The target was a TubC N-terminal docking domain-containing protein from Comamonadaceae. Its binding site combined a helical face rich in nonpolar side chains with an exposed strand and a neighboring acidic loop.

Target sequence: MSAEAILADLLAHGIEPEVTEDGAHLTVPAGVLTPDQRVAIRDNKAALILCIQESARTTAELLDAAMRACDHHNDSPQAREEMRRQCLEIPPFQRADLANHFKSQYPSRNHKP

The starting design was an 88-residue minibinder: MANAFFYQVAEGMSEEAIPDLIPILRRYLEKLRREASSPYQEELVRIARRLLDEAERTEDLRERKRLVLRAARVLREARRAGRPWEEF

Backbone model:
Amino acid sequence: MSAEAILADLLAHGIEPEVTEDGAHLTVPAGVLTPDQRVAIRDNKAALILCIQESARTTAELLDAAMRACDHHNDSPQAREEMRRQCLEIPPFQRADLANHFKSQYPSRNHKP
Amino acid sequence: MANAFFYQVAEGMSEEAIPDLIPILRRYLEKLRREASSPYQEELVRIARRLLDEAERTEDLRERKRLVLRAARVLREARRAGRPWEEF
């Protein structure tokens, strides 16, 4: 079973693992894992950490690209809030593609240092 | 909401993008406030709210990111306070 499949299963059960600040460990709520899930996490720890970190990076990329699109349209605060909500409703595996779509339609101004 | 990994998202966001995360963290904070079942959780939510308020008043982007990361960390603790956690 792939790290993506393990993570999707955990999320479907309302279990949201976190990577520690040092990037070396996972934390999960106690008492919610089956023995099989515990084994899967231990056997795939490094891959799960990378998967979560990748998901966080793509989520950050999507939010940034979506807000830059809102900037181009001078969207109201309410429209920005709705955009942020919708971005977070999208399944994690789809967020990178949408971020790339926003970037292609609203290219960066290239004013970042 | 459950798919957001808010703490990890905050960690990965650039200093320039951090202000966009504040409204997201405020909504998550309100969810945790409604779910809080102990005075400890309520105190953590109050602390996180103060950190987000301070972050909005802070113009320096590095300091703002530090404040937002602290708020996300406190919200993670508030979430954790409702049950025990384990580490792998």

Every structure and binding effect described here came from a computational model, not from measurement. Each candidate was built on the running best, initially the starting design, and compared with it.

## Candidate 1: E86K

Glu86, in the binder's C-terminal strand, paired its backbone with target Val28 and formed a salt bridge with target Arg38. Lysine was predicted to impair binding severely. The model could no longer place the binder with confidence, probably because an attractive charge pair had become repulsive.

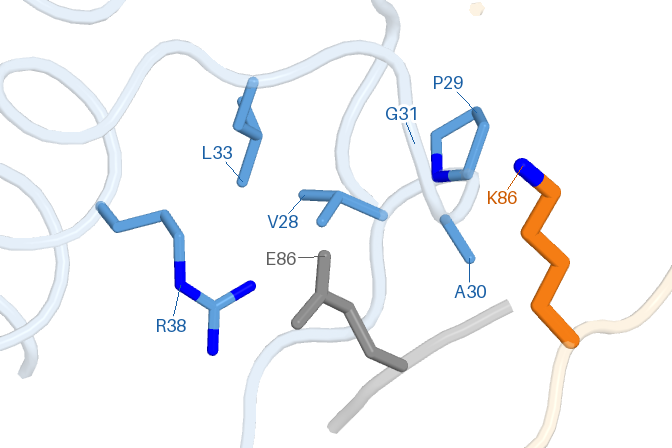
E86K laid onto the earlier pose near target Val28 and Arg38, with the old side chain gray, the new one orange and target residues blue. In every panel, a dashed line is a polar contact in that particular model; only those that persist from model to model count as bonds in the text.

## Candidate 2: G12L

Gly12, in the binder's first helix, only grazed target Ala60. With leucine, predicted affinity rose, and this became the running best. Leu12 rested against target Ala56 and Arg57, likely covering surface that glycine could not reach.

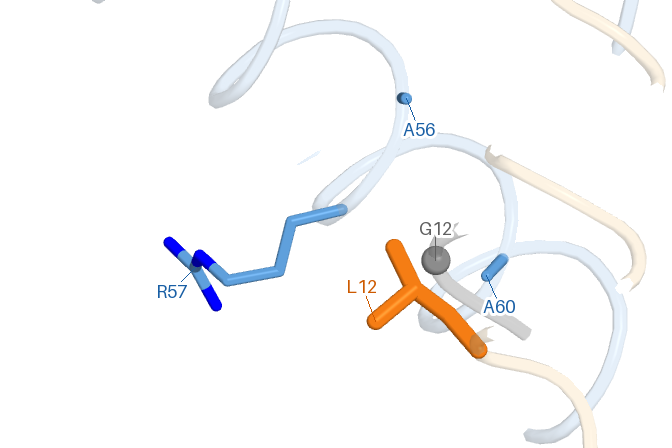
G12L beside target Ala56, Arg57 and Ala60.

## Candidate 3: A36V/P84G

Both positions lay in binder loops: Ala36 had no consistent target contact, while Pro84 touched target Ala30 and shared a backbone hydrogen bond with it. Predicted affinity hardly moved, so the pair was not kept. Gly84 preserved the hydrogen bond, which may have mattered more than the proline ring.

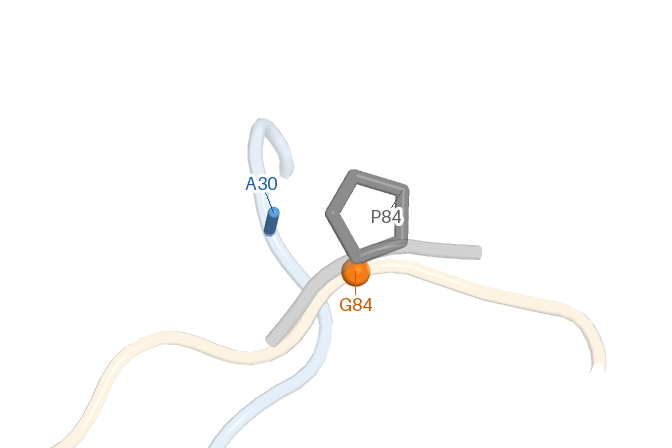
P84G next to target Ala30.

## Candidate 4: D20E/I24P

In the binder's second helix, Asp20 touched target Met67 and made a salt bridge with target Arg84, while Ile24 lay against target Leu63, Arg84 and Leu88. The changes were expected to make little difference, and the running best stood. Glu20 added a salt bridge to target Arg80, and Pro24 lost target Leu63, so gain and loss may have canceled.

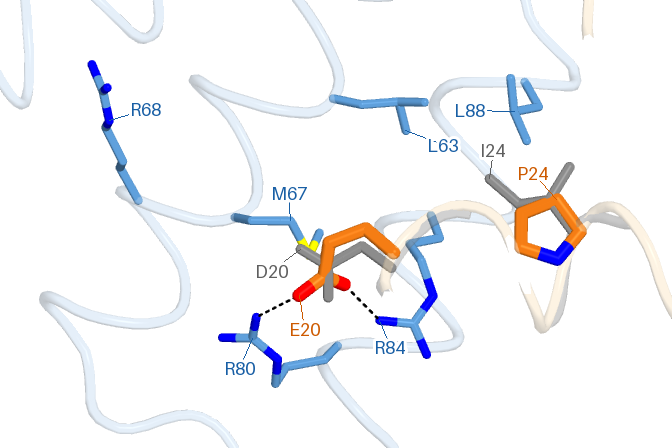
D20E/I24P among target Leu63, Met67, Arg80, Arg84 and Leu88.

## Candidate 5: R27E/E87R

Binder Arg27, in the second helix, formed a salt bridge with target Glu81, and the strand's Glu87 lay against target His25 and Thr27. Reversing both charges was expected to hurt. Arg87 gained a hydrogen bond to target His25, but Glu27 had no lasting contact. The lost salt bridge was a plausible cause, though either change could have contributed.

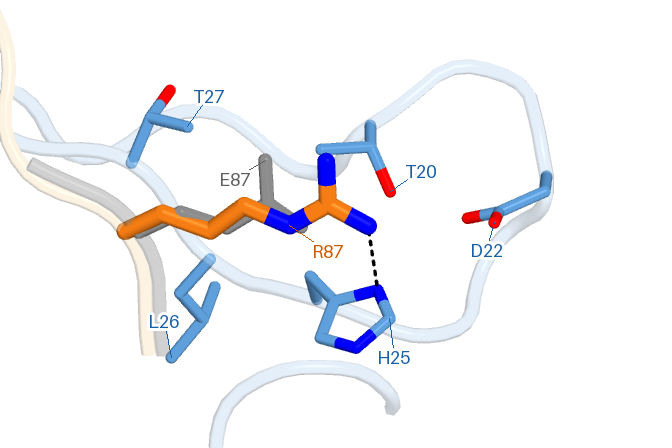
E87R near target His25 and Thr27.

## Candidate 6: A4F/E11Q

Ala4, in the binder's N-terminal loop, touched target Glu18, whereas Glu11, in its first helix, had no regular target partner. Together the changes were predicted to improve binding, and both were carried forward. Phe4 nestled among target Leu11, Glu16, Pro17 and Ile52. Burying the ring in this largely nonpolar patch was a likely benefit, although it was not tested alone.

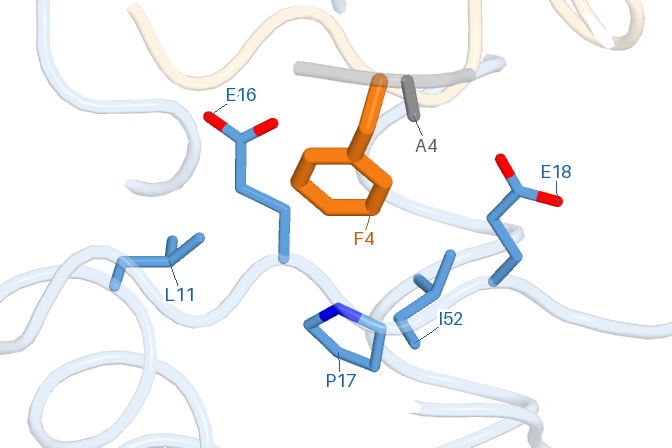
A4F with target Leu11, Glu16, Pro17, Glu18 and Ile52.

## Candidate 7: F4A/I24P

Binder Phe4 occupied that patch, and Ile24 still met target Leu63, Arg84 and Leu88. Predicted affinity fell when both were replaced. Ala4 went back to touching target Glu18, and Pro24 lost target Leu63. Since I24P had been tolerated alongside D20E, the missing ring was the likelier cause.

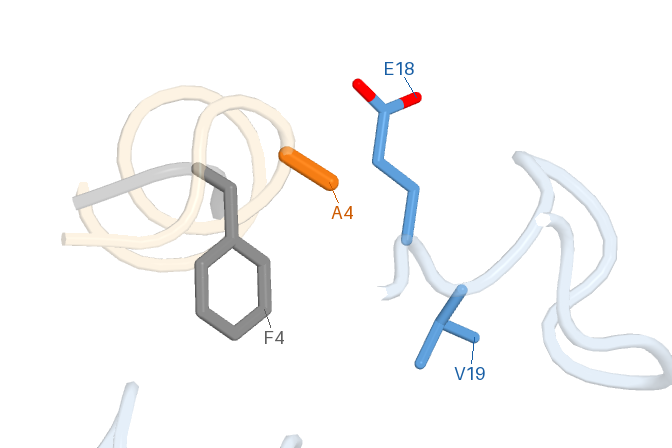
F4A near target Glu18 and Val19, with the old binder laid onto the new pose.

## Candidate 8: E87I

The binder's Glu87 rested on target His25 and Thr27. Isoleucine was predicted to impair binding. It kept only the histidine contact, and binder Arg80 lost its hydrogen bond to target Thr27. A branched, nonpolar side chain may have fitted this polar surface poorly.

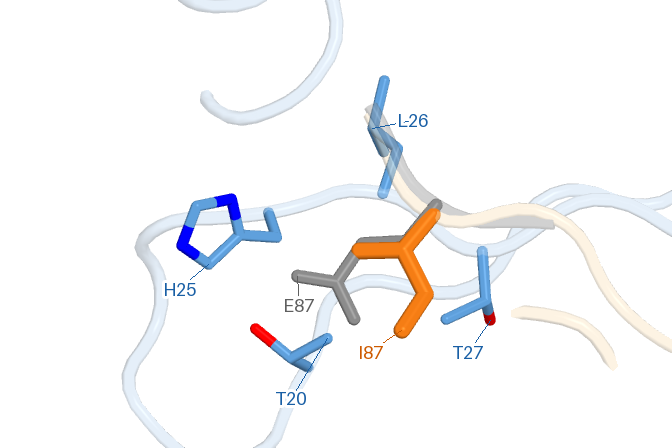
E87I beside target His25 and Thr27.

## Candidate 9: R27N/P84G

Binder Arg27 paired with target Glu81 but also sat near the target's positively charged Arg85. Binder Pro84 touched target Ala30. Predicted affinity stayed about level, and neither change was kept. Asn27 hydrogen-bonded to target Glu81, perhaps trading some attraction for less repulsion, while Gly84 again retained its backbone bond.

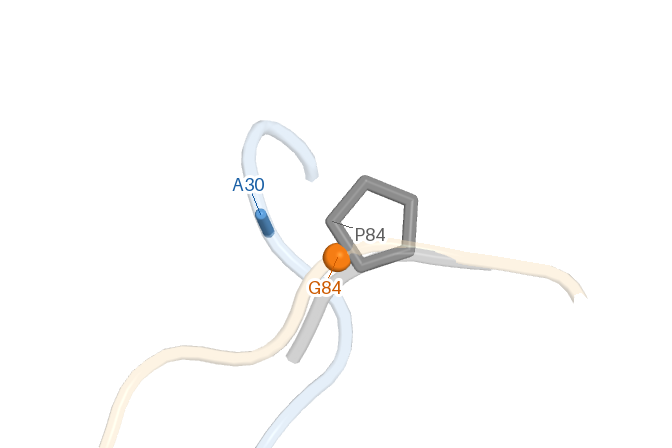
P84G with target Ala30.

## Candidate 10: R79Y

Arg79, in the binder's fourth helix, made salt bridges with target Glu16 and Glu18 and a hydrogen bond to the former's backbone. Predicted affinity fell sharply with tyrosine. The ring merely brushed target Glu16 and Pro29, suggesting that the acidic loop needed a positive partner.

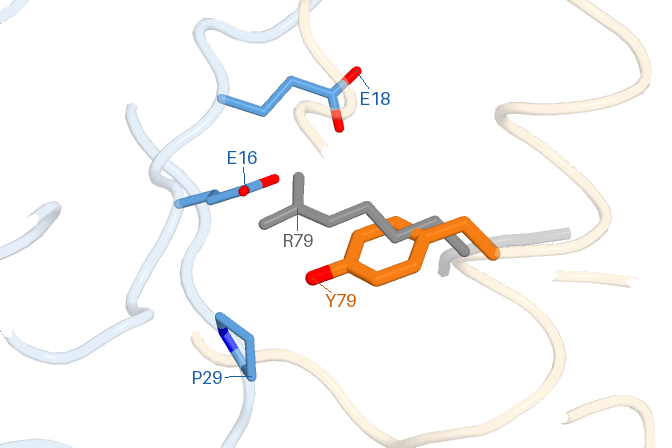
R79Y near target Glu16, Glu18 and Pro29.

## Candidate 11: A2S/R27N

Ala2, near the binder's N-terminus, touched target Pro92, and binder Arg27 lay by target Glu81 and Arg85. The pair was expected neither to help nor to hurt much, and was set aside. Ser2 only skimmed target Leu11 and Glu16, while Asn27's hydrogen bond to target Glu81 may again have compensated for the salt bridge.

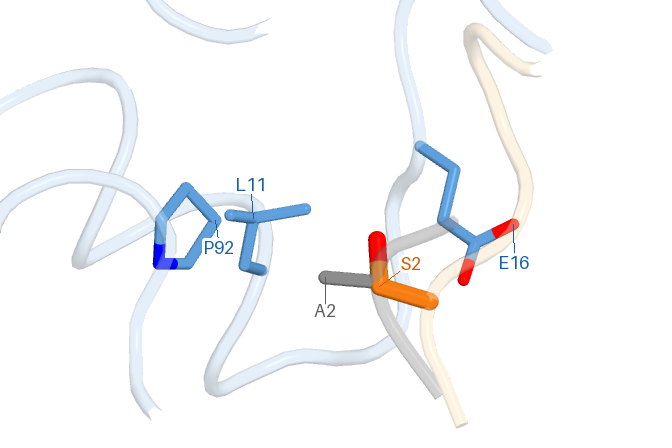
A2S with target Leu11, Glu16 and Pro92.

## Candidate 12: F88Q

The binder's terminal Phe88 made backbone hydrogen bonds to target His25 and Leu26 and sat among target Leu33, Arg38, Ile41 and Arg42. Glutamine was expected to hurt badly. It gained a backbone hydrogen bond to target Lys45 but lost the histidine and both arginines. A smaller, polar side chain probably could not fill the pocket as the ring had.

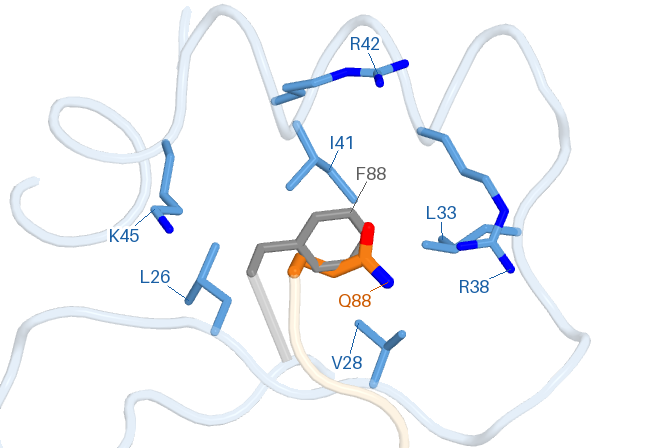
F88Q among target Leu26, Leu33, Arg38, Ile41, Arg42 and Lys45.

## Candidate 13: R79M

Binder Arg79 bridged target Glu16 and Glu18. Methionine was predicted to impair binding greatly. Long and flexible but uncharged, it scarcely reached target Glu18. As with tyrosine, the loss pointed to arginine's charge and hydrogen bonding rather than its bulk.

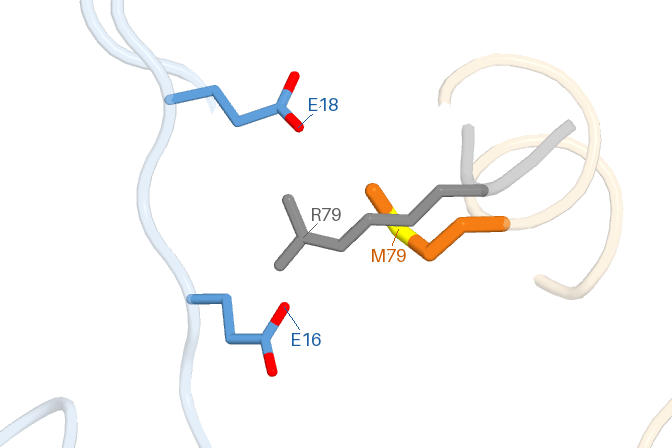
R79M beside target Glu16 and Glu18.

## Candidate 14: I24F/R73A

Binder Ile24 fitted against target Leu63, Arg84 and Leu88, while Arg73, in the binder's fourth helix, made a salt bridge with target Glu21. A steep fall in predicted affinity followed the two changes. No reliable bound arrangement emerged, so crowding by the ring, the lost charge pair, or both could have been responsible.

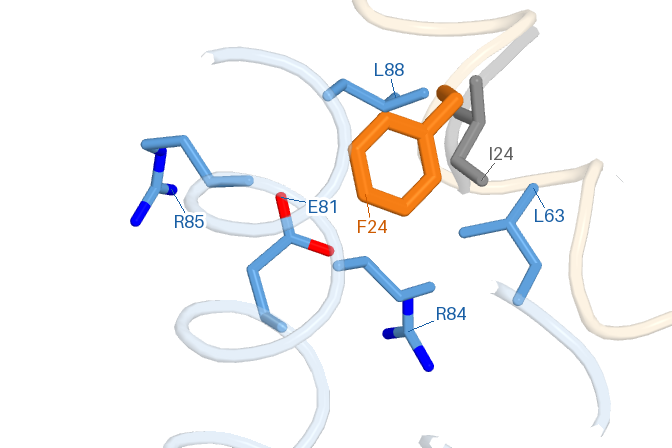
I24F laid onto the earlier pose near target Leu63, Arg84 and Leu88.

## Candidate 15: W85D

Trp85, in the binder's strand, spread across target Glu18, Thr27, Val28 and Pro29. Aspartate was expected to hurt severely. It retained only target Thr27 and Val28, and binder Arg79 lost its bonds to target Glu16. Removing a broad ring and adding negative charge near the acidic loop probably both contributed.

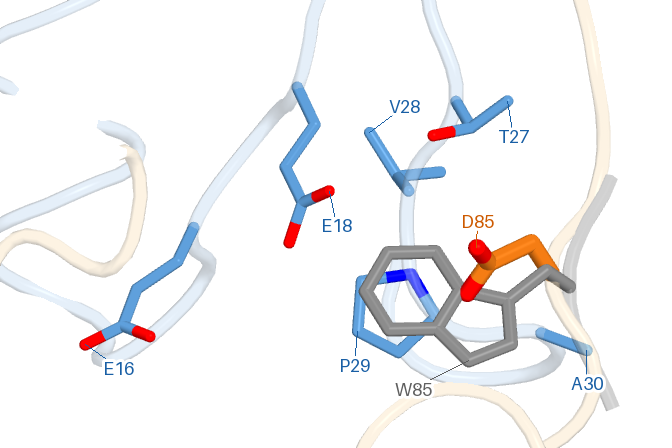
W85D with target Glu16, Glu18, Thr27, Val28 and Pro29.

## Candidate 16: A2S/L69V

Binder Ala2 touched target Pro92, while Leu69, in the fourth helix, had no persistent target contact. Predicted affinity rose, and both changes were kept. Ser2 only grazed target Glu16, and Val69 stayed off the interface, although binder Asn3 gained a hydrogen bond to the backbone of target Leu88 and binder Arg80 met target Glu18. The changed residues' own contacts did not explain the gain, and neither could take sole credit.

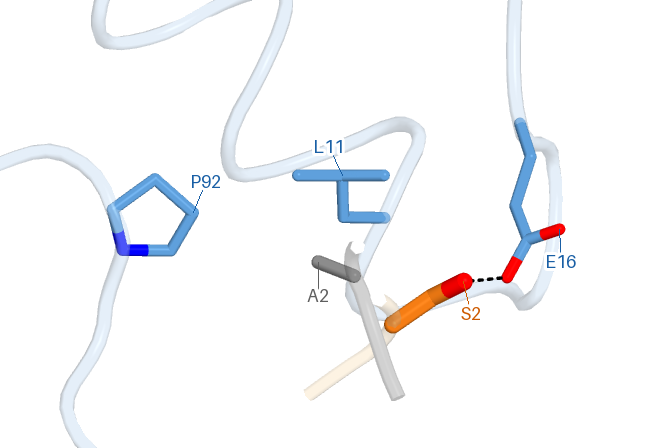
A2S near target Leu11, Glu16 and Pro92.

## What this target wants

Candidate 16 was the overall best, carrying A2S/A4F/E11Q/G12L/L69V, and its predicted binding was far better than the starting design's.

Final sequence: MSNFFFYQVAQLMSEEAIPDLIPILRRYLEKLRREASSPYQEELVRIARRLLDEAERTEDLRERKRLVVRAARVLREARRAGRPWEEF

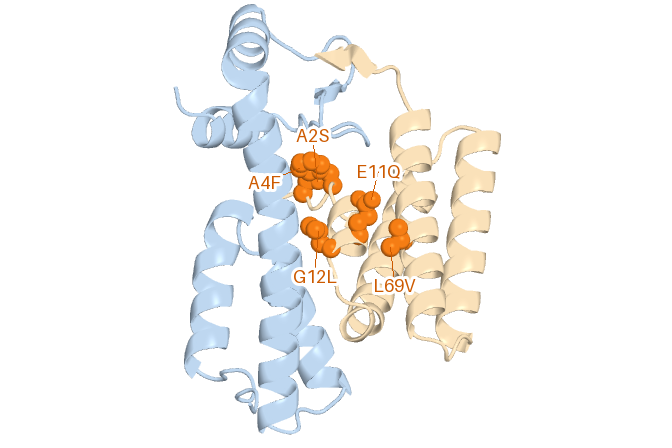
The final complex, with the target pale blue, the binder pale orange and side chains that differ from the start as orange spheres.

Along the target's strand, the predictions favored a paired binder strand with large aromatics at 85 and 88, an acid at 86 facing target Arg38, and glutamate at 87. At the acidic loop, they favored arginine at binder position 79, with Arg73, Arg76 and Arg80 supplying further salt bridges in the final model.

Against the target's helices, they favored nonpolar bulk on the binder: leucine at 12 and probably phenylalanine at 4. Binder positions 20, 24, 27 and 84 tolerated certain paired changes, though R27E and I24F appeared only in pairs predicted to impair binding.

The clearest things to avoid, by these predictions, were a positive charge at binder position 86, an uncharged residue at 79, and smaller polar replacements for the rings at 85 and 88.